The starting design was a 72-residue minibinder modelled against a transglutaminase-like domain-containing protein from Pseudomonadota. All structures and effects on binding described here were inferred by computation, and none was observed in an experiment.

Target sequence: MLKNRFTLLRHSYFNPLYFYETPVKKSIQMLRVTPQTLAHQRVLSWQLTLPRYGQEIFDGFGNFCTVLNVNQPHQVLNIHAQGVVEIDDTSEYNSDTRIPVDIFINSTDLTRINPEMLEFAHKHTNGQANRTALSRLSLAVLEHMPYTPGSTHVATSAAEAFEKRLGVCQDHTHVFLSCARALGVPARYVSGYLYTAEDGHLASHAWAEACLNNHWFVFDISNQLYQPIQHVQLAVGLDYNDAAPLRGMRQGGGQEHMECLVRVRIME

Starting binder sequence: MKIKEIAKAFKNKEEFVDFVLELLAEALNTEFDEDDKKLWKEFIKEHIIKGIKDPNNGDDDYYYFPFYLILR

This is the structural model for those sequences.
């Protein structure tokens, strides 16, 4: 009897729509919304629709990026990304090692550890840096910081979120990175899309990866997932600022309001 | 499709930013006025180049992190 290997197909749809209180004179945005083919994910189709020409680059982490320059007054910014990614549902880890692993031990302003976090890391791992110890750390972070929408913002550091004992996937990821790096484990911030059985109107998602024996193991703290089979990876970096799906600069506009539709579905 | 690697070892952060700005102007087939240059320099510093802190070099970051333009 032949057993077929099944690959999950994921249709991903990301449509952030930005509204501004007053006209924006100029804006420049870095978009990290295009997945790349990796050993565990294969891009079958992808389309990025922009209000004007976007300059494509690969950043220093190997992320595929689009620089969107809008050099005319505007009050709305509409970005639409859509496509199909094939996921190998037998994958245990991410084998994307294009960037030297040692880069990911570096601390950033958003991920700097403090003494309380260092004690926390040692307490929940017994000073060990293996997959089981890091999984316990992941659970301990979630228990310390219940998932609380609206409790933080994109500039909240790991130390601030840890002290508040609240956060979202970004904060969970940053605290985990801080702890893992302090234990000598290369760890990176990953942004992308998440599929769950529960239909969510989710924004882009973030999770951690930790490198053990040249294998990048998934640590999705917020969802307690440890395999790369429910995610579509878009970007990697040292923190949110390196991997953000949309981040940039603008002149004017006042207060920003975003509406976003995110859908990820399994295709049969 | 052509790819241009931008990997530099510069001692001066502003010199490297100016270099990247000139390459982006070429890739975008445009010229930046002074207001545009100010905005783009800030964007380059925050979103394109990546400094890695050298523990042996005090406060200075290395601004030596390759990136690639896709030429059209």

The binder met a surface made mostly of β-strands. Its third helix laid Leu39, Trp40 and Phe43 over a largely hydrophobic patch that included target Ile28, Met30, Val67 and Met249. Around this patch, binder Asp36 formed a salt bridge with target Lys26, Glu46 and His47 hydrogen-bonded to target Arg247, and Lys50 paired with target Asp242. The binder's third strand and the loop after it ran alongside target Gln55 to Asp59, with backbone hydrogen bonds from Tyr68 to target Phe58 and from Ile70 to target Glu56.

## Mutant 1: W40S

Binder Trp40, in the third helix, rested against target Ile28, Val67 and Asn69. Its replacement with serine was disfavored by the calculation, and the starting design remained the current lead.

The mutant could not be placed reliably on the target. Serine is small and polar, so it probably left bare the hydrophobic surface that the indole ring had covered.

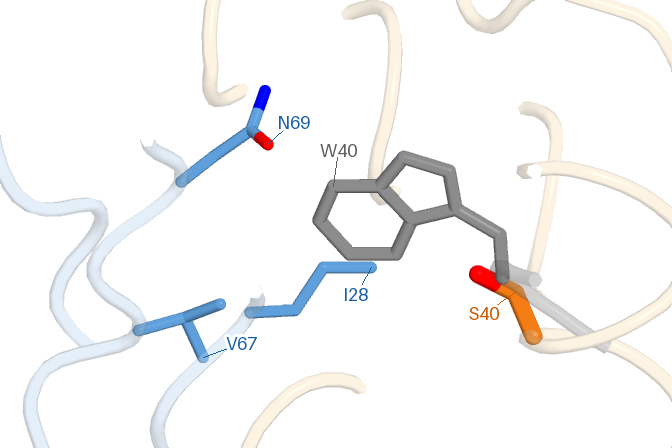
W40S laid onto the earlier design's pose near target Ile28, Val67 and Asn69, with the old side chain gray, the new one orange and target residues blue. Each close-up shows one of several predicted models, with close polar atoms joined by dashes; the text goes by what most predictions agree on, which may be fewer bonds.

## Mutant 2: L28F

In the binder's second helix, Leu28 only grazed target Tyr53 and Gln55. With phenylalanine there, the design was predicted to bind better, and it became the current lead.

Phe28 sat firmly against both residues and also reached target Val67 and Asn69. The larger, flat ring apparently filled space that leucine had left open, extending the patch already covered by binder Trp40.

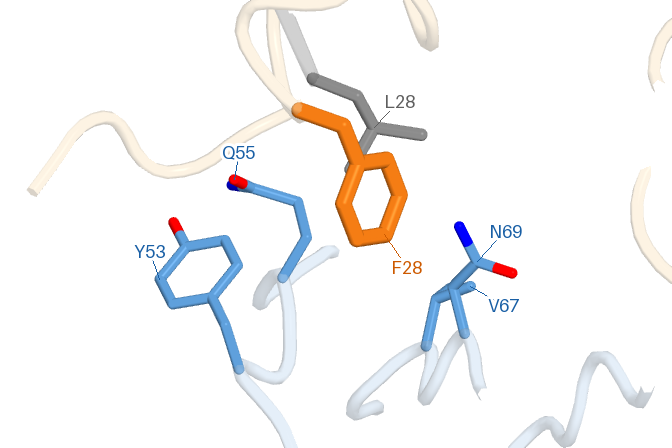
L28F with target Tyr53, Gln55, Val67 and Asn69.

## Mutant 3: F28D/I52L

Binder Phe28 lay against target Tyr53, Gln55, Val67 and Asn69, while Ile52, in the first strand, touched target Ile103 and Leu238. The double mutant was a poorer predicted binder and was dropped.

No dependable binding arrangement emerged. Aspartate seemed the likelier cause, since it put a short, charged group where a ring had been sheltered and burying a charge costs its hydration. The milder change to leucine was not tested separately and may also have contributed.

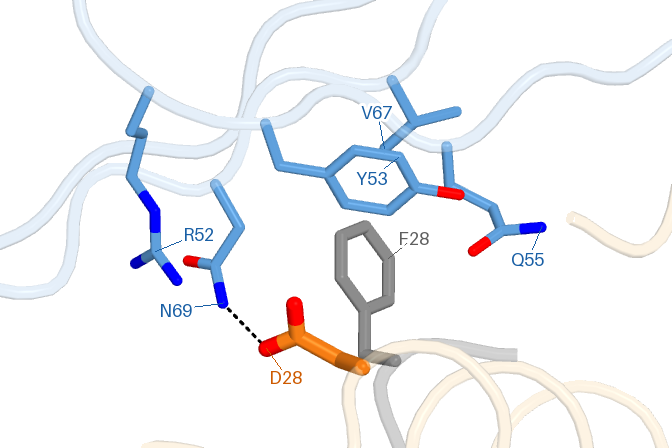
F28D with target Arg52, Tyr53, Gln55, Val67 and Asn69.

## Mutant 4: I70K

Binder Ile70, just past the third strand, made backbone hydrogen bonds with target Gln55 and Glu56 and leaned on target Phe58. Lysine left predicted binding about the same, so the current lead was retained.

Lys70 kept the backbone pairing with Glu56 and added a salt bridge to it, but gave up the Gln55 bond and the Phe58 contact. Binder Arg72 lost its own bridge to Glu56, while Ala27 gained a backbone hydrogen bond with target Gln55 and Phe67 met target Ile57. The gains and losses seemed to cancel, with one positive charge replacing another at Glu56.

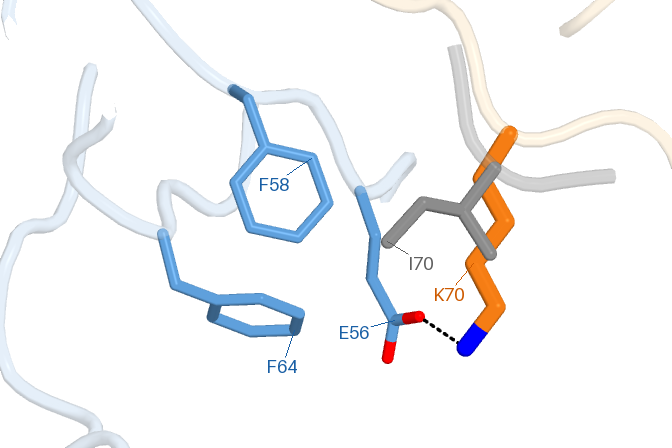
I70K with target Glu56, Phe58 and Phe64.

## Mutant 5: F43R/F67Y/R72K

Binder Phe43 sat in the middle of the interface, among target Ile28, Gln29, Met30, Val67, Gly248 and Met249. Phe67 brushed target Phe58, Asp59 and Gly60, and Arg72 bridged to target Glu56. Together, the three mutations were expected to hurt greatly, and none was kept.

The model no longer settled on a position for the binder. F67Y and R72K were conservative, whereas F43R pushed a charge into mostly nonpolar surroundings. That made it the main suspect, although this mutant could not isolate it.

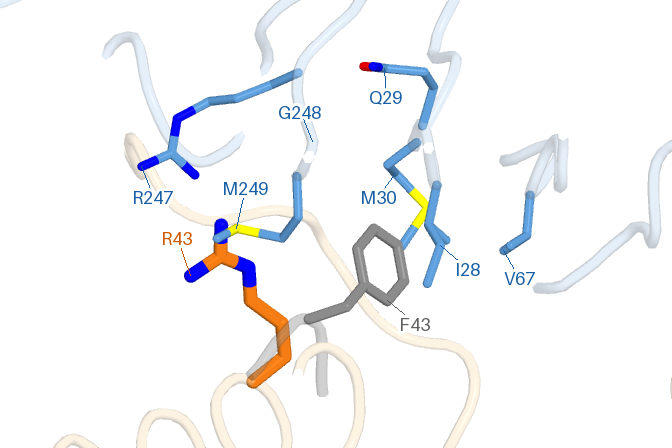
F43R laid onto the earlier design's pose, with target residues including Ile28, Met30, Val67 and Met249.

## Mutant 6: P66Y/Y68L

Binder Pro66, in the loop before the third strand, shared a backbone hydrogen bond with target Gly60. Tyr68 shared one with target Phe58 and also lay against it. The calculation was essentially indifferent to changing both, and the current lead stood.

Neither Tyr66 nor Leu68 held a consistent contact with the target. The loss cost little, which suggested that this stretch contributed less than its hydrogen bonds implied.

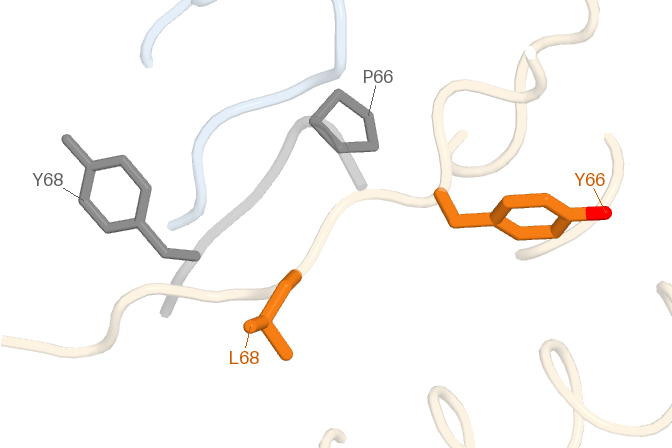
P66Y/Y68L with the old binder laid onto the new pose and no target residue close enough to be drawn.

## Mutant 7: E42R

Binder Glu42, in the third helix, touched target Met249. Reversing its charge made no appreciable difference to predicted binding, and the mutation was not adopted.

Arg42 touched the same methionine. Elsewhere, binder Phe43 lost contact with target Gly248, and Arg72 lost its bridge to target Glu56. Glutamate and arginine both have a nonpolar stem, which may have mattered more to Met249 than the charge at the tip.

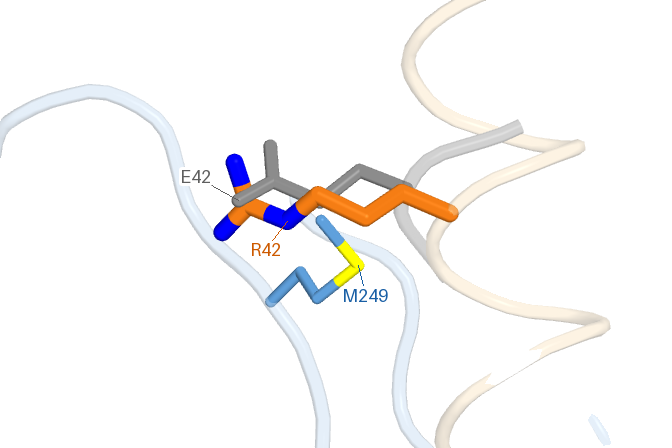
E42R with target Met249.

## Mutant 8: F28L/D36N

This mutant restored leucine in place of binder Phe28, which contacted target Tyr53, Gln55, Val67 and Asn69. It also neutralized Asp36, the salt-bridge partner of target Lys26. It was predicted to bind worse and was set aside.

Its placement on the target was uncertain. Leucine had already compared poorly with phenylalanine, but the starting design had docked with it. Losing the charge pair with Lys26, with little extra surface to compensate, may therefore have added to the damage.

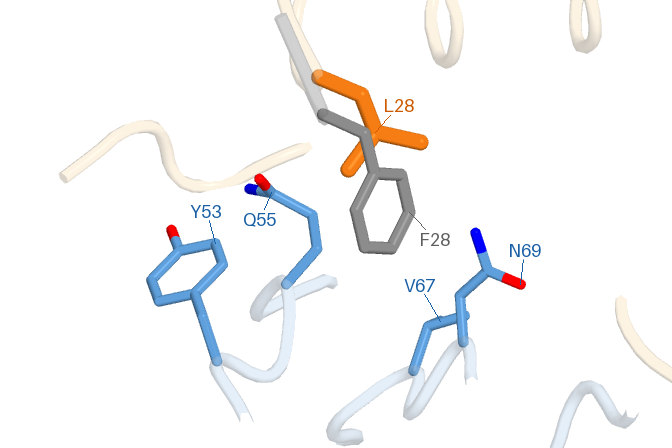
F28L with target Tyr53, Gln55, Val67 and Asn69.

## Mutant 9: T30E/H47N

Binder Thr30, in the loop after the second helix, had no lasting target contact. His47, in the third helix, hydrogen-bonded to target Arg247 and lay along Arg247, Gly248 and Met249. The calculation favored the pair of mutations, and both entered the current lead.

Glu30 reached target Asn69 with a hydrogen bond. Asn47 still bonded to Arg247, and now touched target Met30 and made a backbone hydrogen bond with target Arg32. Binder Phe28 slipped off target Tyr53. The longer glutamate and the compact amide both plausibly suited the polar rim of the site, but their contributions could not be separated.

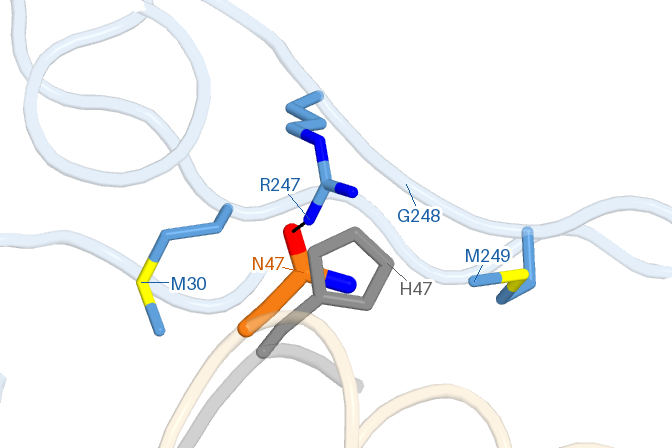
H47N with target Met30, Arg247, Gly248 and Met249.

## Mutant 10: F43K/E46Q/N47Y

All three mutations fell in the binder's third helix. Phe43 occupied the patch around target Ile28, Met30, Val67 and Met249. Glu46 held target Arg247 through a salt bridge and a backbone hydrogen bond and touched Met249, while Asn47 contacted target Met30, Arg32 and Arg247. The result was a far poorer predicted binder, and the current lead was unchanged.

No trustworthy complex was obtained. Lysine brought charge to the hydrophobic center, glutamine removed the charge pairing with Arg247, and tyrosine added bulk where a small amide had fitted. Any of these could have been responsible.

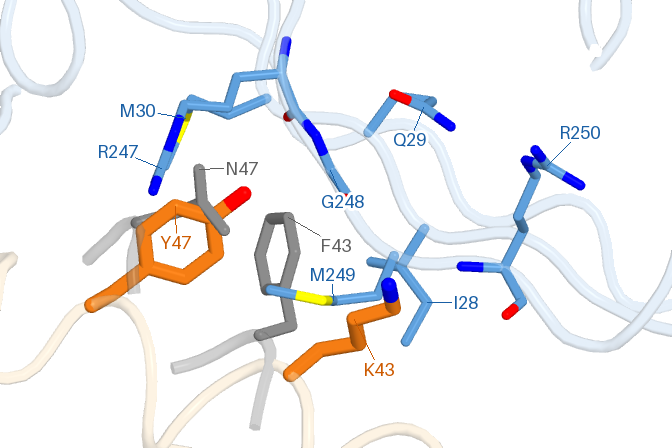
F43K and N47Y laid onto the earlier design's pose, with target residues including Ile28, Met30, Arg247 and Met249.

## Mutant 11: F43L/N47F

Here the binder's central Phe43 became leucine, and Asn47, bonded to target Arg32 and Arg247, became phenylalanine. This combination was strongly disfavored by the calculation and was discarded.

Again the binder found no well-defined seat, although neither mutation introduced a charge. Leucine may have been too small for the space between target Ile28, Met30 and Met249, and phenylalanine's side chain could not hydrogen-bond to Arg247 as histidine and asparagine could. Either or both may have mattered.

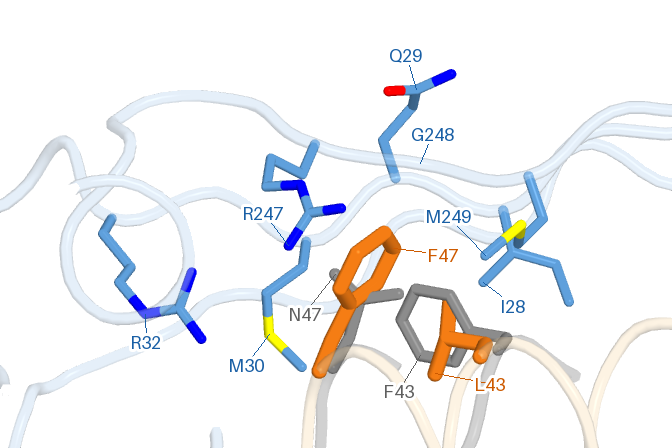
N47F and F43L with target residues including Ile28, Met30, Arg32, Arg247 and Met249.

## Mutant 12: D36Y/Y63M

Binder Asp36 lay against target Lys26 and formed a salt bridge with it. Tyr63, in the second strand, had no regular partner on the target. Changing both was expected to help, and this mutant took over as the current lead.

Tyr36 gave up the charge pair but spread across target Lys26, Ile28 and Asn71, hydrogen-bonding to Asn69 and to the backbone of Ser27. Met63 stayed clear of the target. Tyrosine's combination of a broad ring and a polar tip was the likelier source of the gain, though an indirect effect of Met63 remained possible.

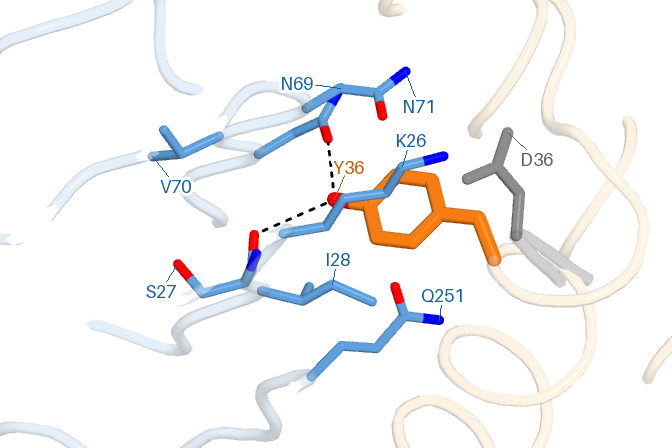
D36Y with target residues including Lys26, Ser27, Ile28, Asn69 and Asn71.

## Mutant 13: Y36E/D61Y

Binder Tyr36 engaged target Lys26, Ser27, Ile28, Asn69 and Asn71, whereas Asp61, in a loop, made no persistent contact. Predicted binding was worse with the two mutations, so neither was carried forward.

Glu36 restored a salt bridge to Lys26 but lost tyrosine's other partners, and Tyr61 only skimmed target Ile103. Other contacts shifted both ways: for example, binder Asp33 lost its bridge to Lys26, while Lys50 gained contact with target Phe61. As in mutant 12, the comparison suggested that tyrosine's coverage was worth more than a charge pair at position 36.

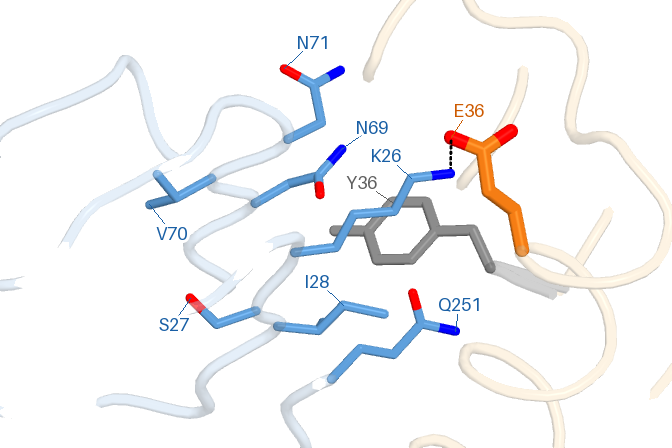
Y36E with target residues including Lys26, Ser27, Ile28, Asn69 and Asn71.

## Mutant 14: L24F/F65L/I70K

Binder Leu24, in the second helix, had no stable target contact. Phe65, in a loop, rested on target Gly60 and Phe61. Ile70 made backbone hydrogen bonds with target Gln55 and Glu56 and touched Glu56 and Phe58. The triple mutant was a better predicted binder and became the current lead.

Phe24 reached target Gln55, Ile57 and Val67, and Leu65 kept its predecessor's partners. Lys70 retained both backbone bonds and traded the Phe58 contact for a salt bridge to Glu56. Binder Arg72 picked up target Tyr53 and Lys50 touched target Phe61, while Ile48 left target Ile57. Since I70K alone had been neutral in an earlier lead, the new ring at position 24 was the most plausible explanation, though it was never tested alone.

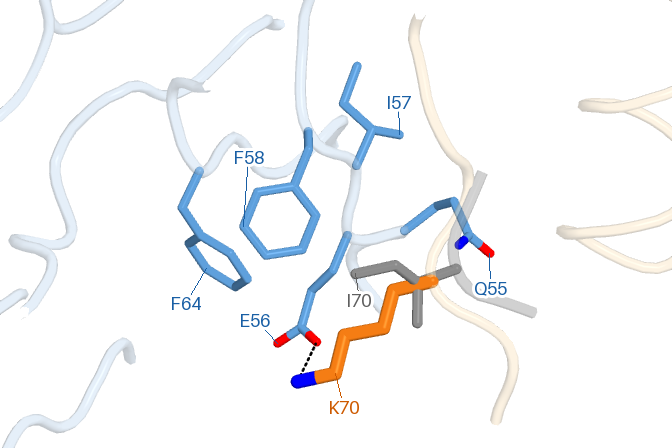
I70K with target Gln55, Glu56, Ile57, Phe58 and Phe64.

## Mutant 15: P66E

Binder Pro66 was only in light contact with target Asp59 and Gly60. Glutamate at this position was expected to hurt, and the current lead was kept.

Glu66 made a backbone hydrogen bond with Gly60, and binder Ala27 made one with target Gln55. However, binder Phe24, Asn47 and Lys50 lost contact with target Gln55, Met30 and Phe61, respectively. Tyrosine had been tolerated here alongside Y68L, so losing proline was an incomplete explanation. Repulsion from target Asp59 was possible, but the contacts did not establish a cause.

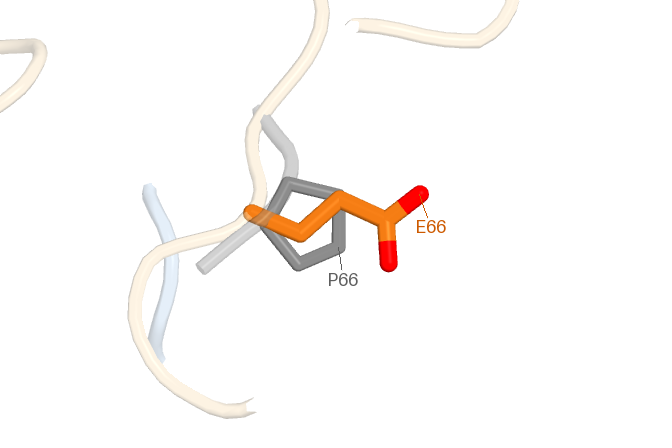
P66E, with no target residue close enough to be drawn.

## The final design and what the target wants

Mutant 14 was the best design overall, carrying L24F/L28F/T30E/D36Y/H47N/Y63M/F65L/I70K. It was predicted to bind far better than the starting design, and its interface was modelled with confidence.

Final binder sequence: MKIKEIAKAFKNKEEFVDFVLELFAEAFNEEFDEDYKKLWKEFIKENIIKGIKDPNNGDDDYMYLPFYLKLR

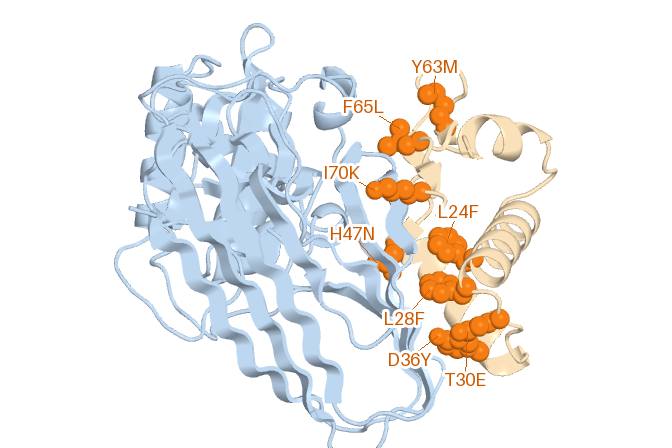
The whole final complex, with the target pale blue, the binder pale orange and the side chains that differ from the start shown as orange spheres.

The predictions favored broad aromatic coverage of the surface formed by target Ile28, Met30, Ile57, Val67 and Met249 and bordered by Tyr53, Gln55 and Asn69. Binder Phe24, Phe28, Tyr36, Trp40 and Phe43 supplied it. Single mutations supported the large rings at positions 28 and 40, while the evidence for 24, 36 and 43 came from combinations.

At the rim, the favored designs had side chains able to hydrogen-bond: Glu30 and Tyr36 toward target Asn69, and Glu46 and the compact Asn47 toward target Arg247. Along the strand edge, position 70 paired with the backbone of target Glu56 as either isoleucine or lysine. Position 42 accepted either charge, and an added salt bridge did not by itself ensure better predicted binding.

The calculations argued against small or charged replacements for the central aromatics and against glutamate at position 66. Large rings at position 47 were also suspect, although they were only tried together with the loss of Phe43.